Designing a minibinder for a laminin G domain

The target is a laminin G domain-containing protein from Actinomycetes, possibly a single domain of it. Its binding site spans strands and neighbouring loops, where hydrophobic side chains lie among charged and polar ones.

Target sequence: MNESRGARTMVDGTGHGLHGSIGREVGTGTTVSGSTGYRFERLEPDRPPARPGHIVTVPDHRALDPGDRTYVVTVRLRTVYHFGNIVQKGQATSAGGNFKLQIPSGRVECLFRGSRGSRAVFARTRINDGRWHTVECERGPEGVTLRIDGRTEARAYGWVGTIDNSWPLAIGGKVDCDQVDVGCDYYAGDIDRIDIGTR

Starting binder, 89 residues long: RKLKIIQLNATEENPSFLEDALEHNPGLLDHFEDMLDDFGAEKGQKMIASQLAELAGSEYEVKEQGDDFITFTLEADGKEQLIRLEVED

Computed backbone of the complex, before any changes:
């Protein structure tokens, strides 16, 4: 996800031909501590932004759906804020399940919802300390595992089943943001790498 | 602060979604306490309801809310789950 400054199409570095759309308000090509990535500004939780375009989206593709295989999402991020949606595919009610990696309260949450149920894991340590962290969220046959900076932070046991939905992948917030009581789930901070893979 | 959370309408025909969620997601109650600490009573209570609804693949609906409690519904396996959370200082 190391795009040139001003780019509005995310180039898929994995060779799957997946290309995303970078919203107009997402900072690109920003150098922070020697890294180039995306910057997401802090938005007021109960007000729609003056302009849209604060997320990155990637159209639905089979490589982005967990299916039945072991599925691993890895994000390198930095934030000082305690709330925001880092990456998700689908919503809580999406047919076929969903997954979400978020910071609901200063600690990372990793959630998968599939044909046999849901599992969520929560980090033991806060990561909204302004330093770069690598967050790995894995769903496998035995359950869901969250790792931060190479260390296992949490596990929830039990196979969640198949996850396959038609929603785009969203980075930095959710598609079709509807502000109700909590506002949009915009992430604020930096992301310089997202890897999604199956094993 | 301490949480008390219960499902008000569990029966043999409508088993408790709440008990299942707490059993299979270790750390969920600690996470709920973090939400109250970081967002305060009103917003934190709604975020807890939203978290449980997401685990069920459902939306939630607030039935009643005060400074130290929330009663809400969500759907699991096609059946309504009526849940009440109370917060003690």
């Amino acid at each position: 996800m190391n795009e040139s400054r001003g780019a509005r199409t995310m180039v898929d570095g994995t060779g799957h031909g997946l290309h995303g759309s970078i919203g107009r308000e997402v900072g690109t090509g920003t150098t922070v501590s020697g890294s180039t990535g995306y910057r997401f500004e802090r938005l007021e939780p109960d007000r729609p932004p003056a302009r849209p375009g604060h997320i990155v989206t990637v159209p639905d593709h089979r490589a982005l759906d967990p299916g039945d295989r072991t599925y691993v999402v890895t994000v390198r991020l930095r934030t000082v804020y305690h709330f925001g949606n880092i990456v998700q595919k689908g919503q809580a009610t999406s047919a076929g399940g969903n997954f979400k990696l978020q910071i609901p309260s200063g600690r990372v949450e990793c959630l998968f919802r599939g044909s046999r149920g849901s599992r969520a894991v929560f980090a033991r340590t806060r990561i909204n300390d302004g330093r770069w962290h690598t967050v790995e969220c894995e769903r496998g046959p035995e359950g869901v595992t969250l790792r931060i900076d190479g260390r296992t932070e949490a596990r929830a046991y039990g196979w969640v089943g198949t996850i396959d939905n038609s929603w785009p992948l969203a980075i930095g917030g959710k598609v079709d943001c509807d502000q109700v009581d909590v506002g949009c789930d915009y992430y604020a901070g930096d992301i310089d790498r997202i890897d999604i893979g199956t094993r | 602060r301490k949480l008390k959370i219960i499902q008000l309408n569990a029966t043999e025909e409508n088993p408790s979604f709440l008990e299942d969620a707490l059993e299979h997601n270790p750390g969920l109650l600690d996470h709920f306490e973090d939400m109250l600490d970081d967002f305060g009573a009103e917003k934190g209570q709604k975020m807890i309801a939203s978290q449980l609804a997401e685990l069920a693949g459902s939306e939630y609906e607030v039935k009643e809310q005060g400074d130290d409690f929330i009663t809400f519904t969500l759907e699991a396996d096609g059946k309504e789950q009526l849940i009440r959370l109370e917060v003690e200082d």

All structures and binding changes here are computed from predicted interfaces, and none is measured. Each step mutates the binder and is compared with the baseline, the best design so far.

Problem: If we put histidine in place of Gln51, in helix 3, does binding suffer?

Solution: Yes, it is predicted to suffer. Both side chains hydrogen-bond to target Glu109 and rest against target Phe122. The ring also presses on Glu109, while binder Phe39 loses touch with target Ser105, so histidine may fit less comfortably.

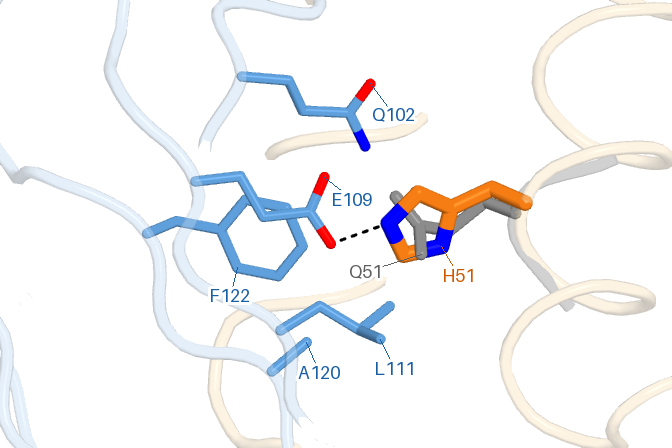
Histidine (orange) in place of Gln51 (gray), with target residues including Glu109 and Phe122 in blue. Each close-up shows one of several predicted models, with close polar atoms joined by dashes; the text counts only contacts that most of the models share.

Problem: How does leucine in place of His24, in helix 1, alter recognition of the target?

Solution: Predicted recognition is about the same, and the baseline stands. Either residue lies against target Arg119, so this contact does not seem to need histidine's polar ring.

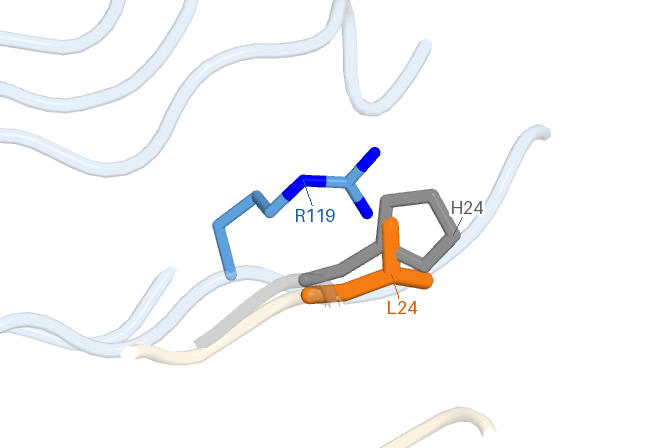
Leucine in place of His24, beside target Arg119.

Problem: What effect should we expect from tyrosine in place of His31, serine in place of Asp34 and alanine in place of Leu55?

Solution: Binding is expected to fall sharply. The complex cannot be modelled reliably, so we know only the old contacts. In helix 2, His31 meets target Pro104 and Phe122, and Asp34 forms a salt bridge with target Arg107. In helix 3, Leu55 leans on target Leu111. No single mutation can be blamed.

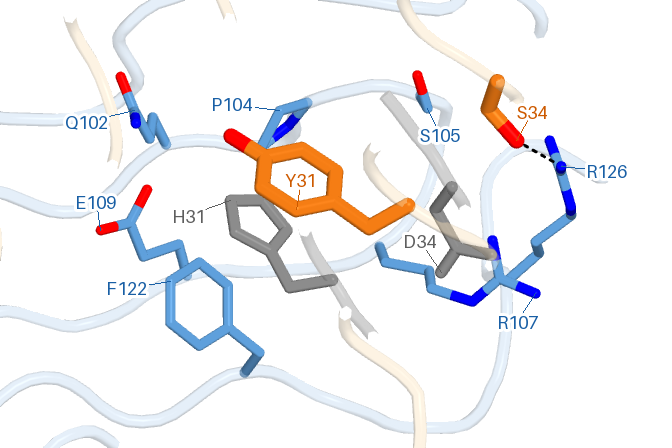
Tyrosine in place of His31 and serine in place of Asp34, near target Pro104, Arg107 and Phe122.

Problem: How does proline in place of Ala56, in helix 3, change affinity?

Solution: It lowers predicted affinity. Both residues only graze the target, but binder Leu55 stops packing against target Ser118, and binder Glu54 comes near the like charge of target Glu109. Proline lacks a backbone hydrogen-bond donor and may distort the helix.

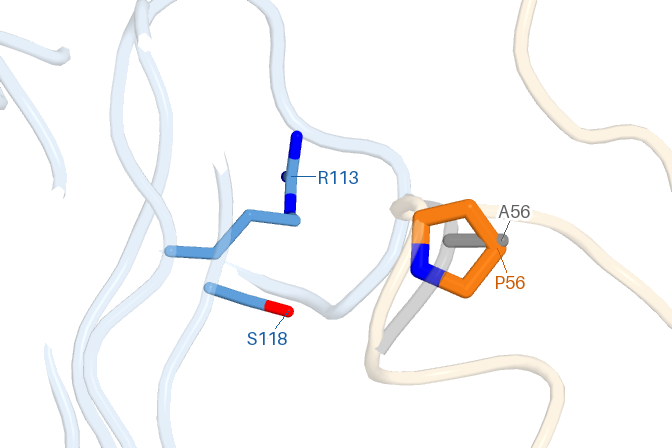
Proline in place of Ala56, near target Arg113 and Ser118.

Problem: What happens with glutamate in place of both Asp34 and Asp38, and leucine in place of Gln51?

Solution: Computed binding weakens, and the binder's placement becomes uncertain. The helix 2 aspartates pair with target Arg107 and Arg126, and glutamate keeps their charge but reaches farther. Leucine cannot make glutamine's hydrogen bond to target Glu109. Any of these changes could be responsible.

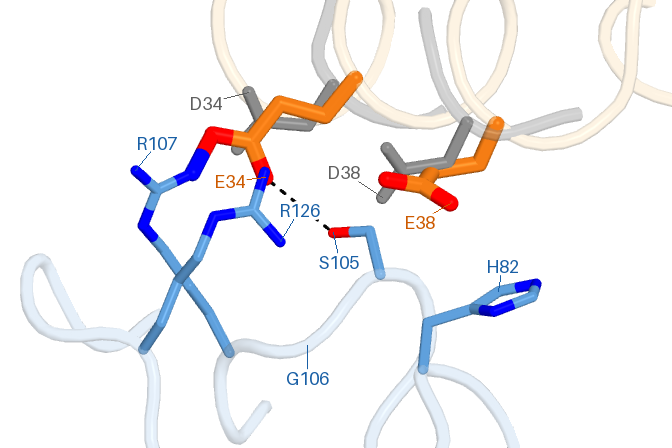
Glutamate in place of Asp34 and Asp38, near target Ser105, Arg107 and Arg126.

Problem: Would binding suffer with glutamine in place of Asp38?

Solution: No, it holds roughly steady in the model, and we keep the baseline. A hydrogen bond to target Ser105 and the salt bridge with target Arg126 give way to packing against target His82, while binder Pro26 meets target Ala156. The new contacts may offset the loss.

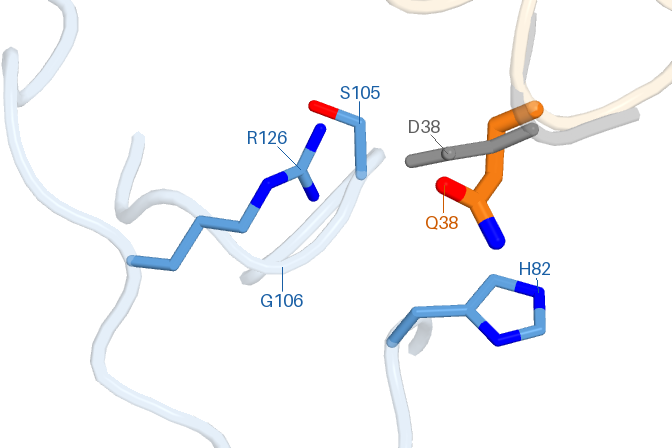
Glutamine in place of Asp38, near target His82, Ser105 and Arg126.

Problem: How is recognition altered by glutamate in place of Asp34, leucine in place of Phe39 and tyrosine in place of Ser58?

Solution: Predicted recognition worsens. Glu34 bridges to target Arg107 and Arg126, and loop position 58 stays peripheral. In helix 2, however, Phe39 nestles against target His82, Phe83 and Ser105, whereas leucine merely brushes target Pro104. Binder Gln51 also leaves target Phe122. Lost packing is a plausible cause, though not an isolated one.

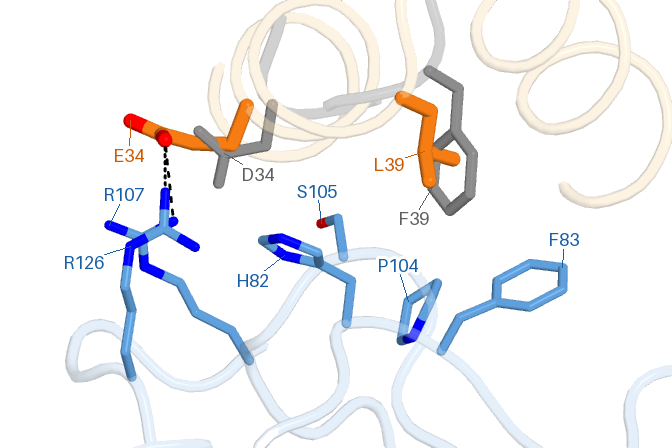
Glutamate in place of Asp34 and leucine in place of Phe39, near target His82, Phe83 and Arg107.

Problem: Briefly, what is the expected effect of aspartate in place of Pro26, methionine in place of Phe39 and isoleucine in place of Leu55?

Solution: They are expected to diminish binding. Loop position 26 hardly reaches the target either way. Met39 retains only target Phe83, and Ile55 keeps its backbone hydrogen bond to target Ser118 but loses its packing. Gains elsewhere, including a salt bridge from binder Lys43 to target Asp46, apparently fail to compensate.

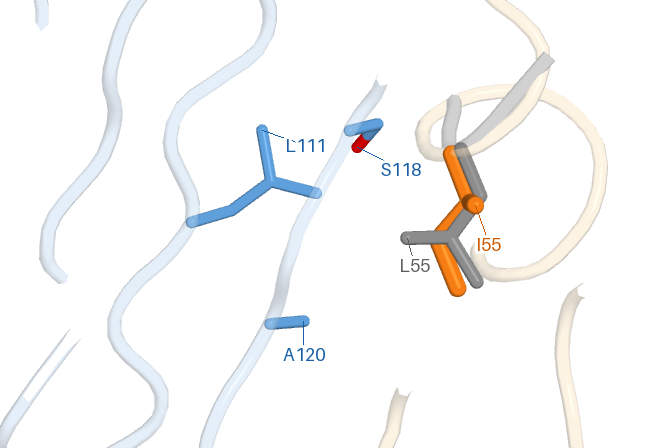
Isoleucine in place of Leu55, near target Leu111, Ser118 and Ala120.

Problem: How does affinity change with proline in place of Asp38, tyrosine in place of Phe39 and threonine in place of Leu55?

Solution: Predicted affinity drops steeply, leaving no trustworthy complex to inspect. Proline may disrupt helix 2, tyrosine adds a hydroxyl to the ring that meets target Phe83, and threonine offers target Leu111 less hydrophobic surface. We cannot separate these possibilities.

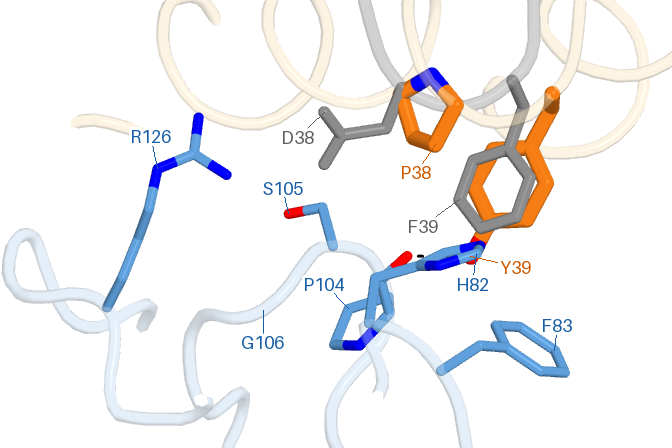
Proline in place of Asp38 and tyrosine in place of Phe39, near target His82, Phe83 and Arg126.

Problem: What happens if we go with valine in place of His31?

Solution: Predicted binding improves greatly, and this design becomes the baseline. Like histidine, valine touches target Pro104 and Phe122, and a compact nonpolar side chain probably suits that hydrophobic patch better than a polar ring. Elsewhere, binder Lys43 gains a salt bridge with target Asp46, while binder Leu55 loses its packing against target Ser118.

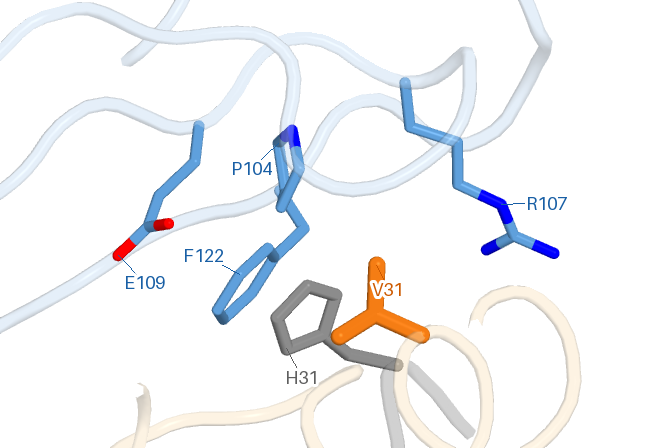
Valine in place of His31, beside target Pro104 and Phe122.

Problem: With Val31 present, would histidine in place of Gln51 hurt binding?

Solution: Yes, according to the model. Histidine keeps the hydrogen bond to target Glu109 and the contact with target Phe122, and binder Leu55 even settles back against target Ser118. These contacts do not explain the loss.

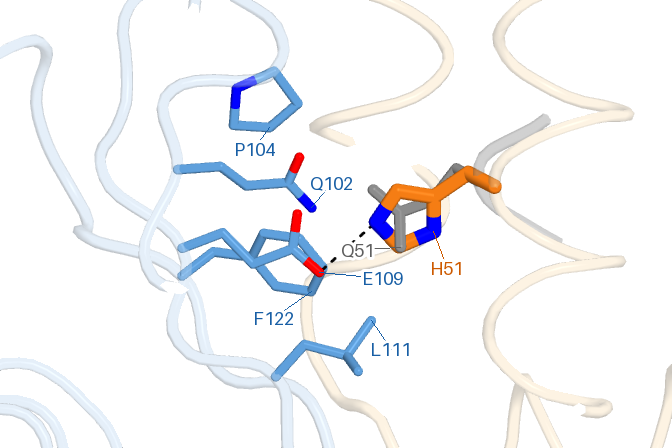
Histidine in place of Gln51, near target Gln102, Glu109 and Phe122.

Problem: How do aspartate in place of Glu13, alanine in place of Leu29 and lysine in place of Ser50 alter recognition?

Solution: Predicted recognition improves, and all three join the baseline. Positions 13, in a loop, and 29, in helix 2, make no lasting target contact before or after. In helix 3, Ser50 only skims target Val182, whereas lysine forms a salt bridge with target Asp185, despite the like charge of target Lys174 nearby. Binder Met35 also gains a backbone hydrogen bond to target Ser105, while binder Glu54 leaves target Leu111. The bridge may help, but lysine is never tested alone.

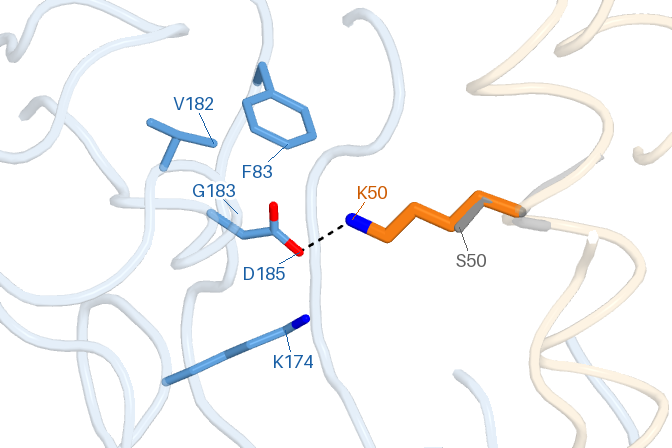
Lysine in place of Ser50, near target Lys174, Val182 and Asp185.

Problem: What should we expect from methionine in place of Leu55?

Solution: Binding is expected to diminish. The backbone hydrogen bond to target Ser118 survives, but the side chain trades target Leu111 for target Ala120. Leucine's branched tip probably matches this surface better.

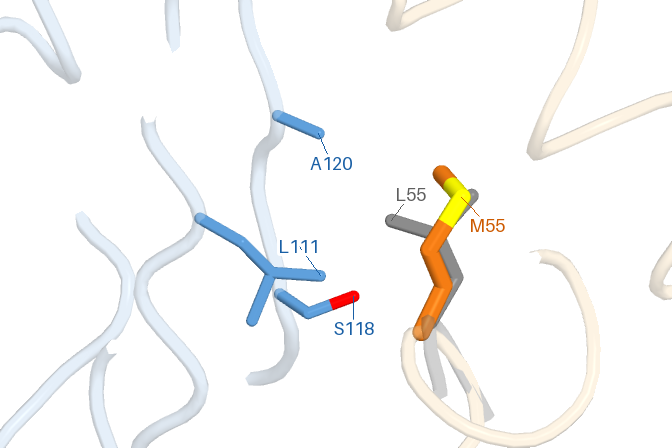
Methionine in place of Leu55, near target Leu111, Ser118 and Ala120.

Problem: With Lys50 next door, how does histidine in place of Gln51 change affinity?

Solution: It again lowers predicted affinity. Contacts with target Glu109 and Phe122 persist, and binder Glu54 even escapes the like charge of Glu109, so the contacts offer no clear reason. Perhaps flexible glutamine makes its hydrogen bond with less strain.

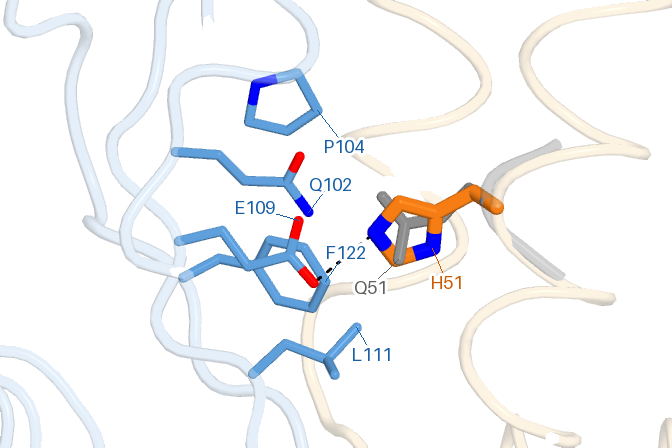
Histidine in place of Gln51, near target Pro104, Glu109 and Phe122.

Problem: What happens to binding with leucine in place of Asp34?

Solution: Modelled binding gets weaker. Leucine keeps the backbone hydrogen bond to target Ser105 and lies against both that residue and target Arg107, but the salt bridge is gone. Packing seems a poor substitute for charge here.

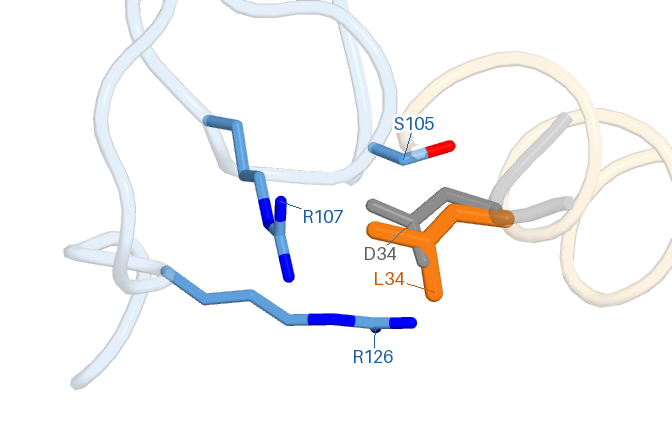
Leucine in place of Asp34, near target Ser105, Arg107 and Arg126.

Problem: If we put isoleucine in place of Gly27, in the loop before helix 2, does binding suffer?

Solution: Yes, predicted binding declines. Glycine scarcely reaches target Phe122, while isoleucine sits against it and target Arg124. Although other contacts also form, binder His24 leaves target Arg119 and binder Met35 loses its hydrogen bond to target Ser105. The bulk may shift the binder, or the loop may need glycine's flexibility.

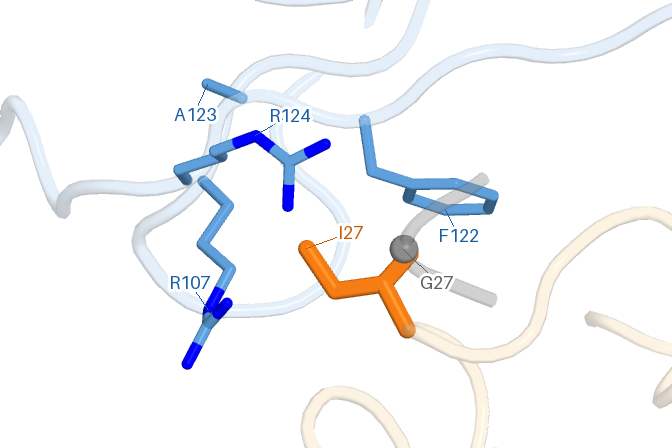
Isoleucine in place of Gly27, near target Phe122 and Arg124.

The best design carries Asp13, Ala29, Val31 and Lys50, and is predicted to bind far better than the start, through a confidently modelled interface.

Final sequence: RKLKIIQLNATEDNPSFLEDALEHNPGLADVFEDMLDDFGAEKGQKMIAKQLAELAGSEYEVKEQGDDFITFTLEADGKEQLIRLEVED

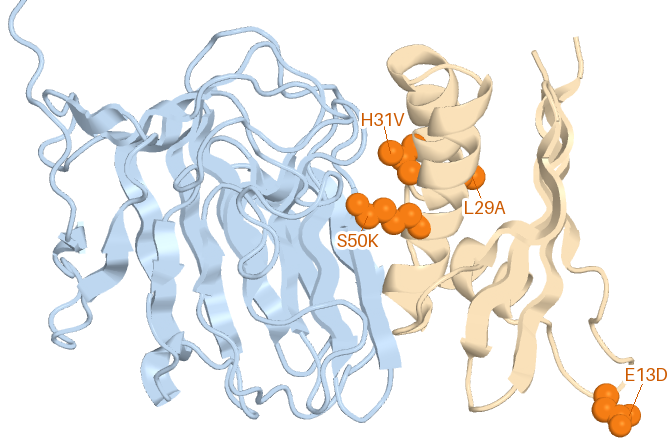
The final complex, with the target pale blue, the binder pale orange and the mutated side chains as orange spheres.

What, then, does this target want? The predictions favor an interface carried by binder helices 2 and 3. The clearest gain is compact, nonpolar valine at 31, against target Phe122. They also favor aspartate at 34 for target Arg107, glutamine at 51 for target Glu109, and leucine at 55 for target Leu111. Phenylalanine at 39, against target His82 and Phe83, and lysine at 50, facing target Asp185, look useful too, though that evidence comes from combined mutations. Binder position 24 tolerates leucine, and 38 tolerates glutamine. The predictions argue against histidine at 51, leucine at 34, methionine at 55, proline at 56 and isoleucine at 27, even where these add contacts.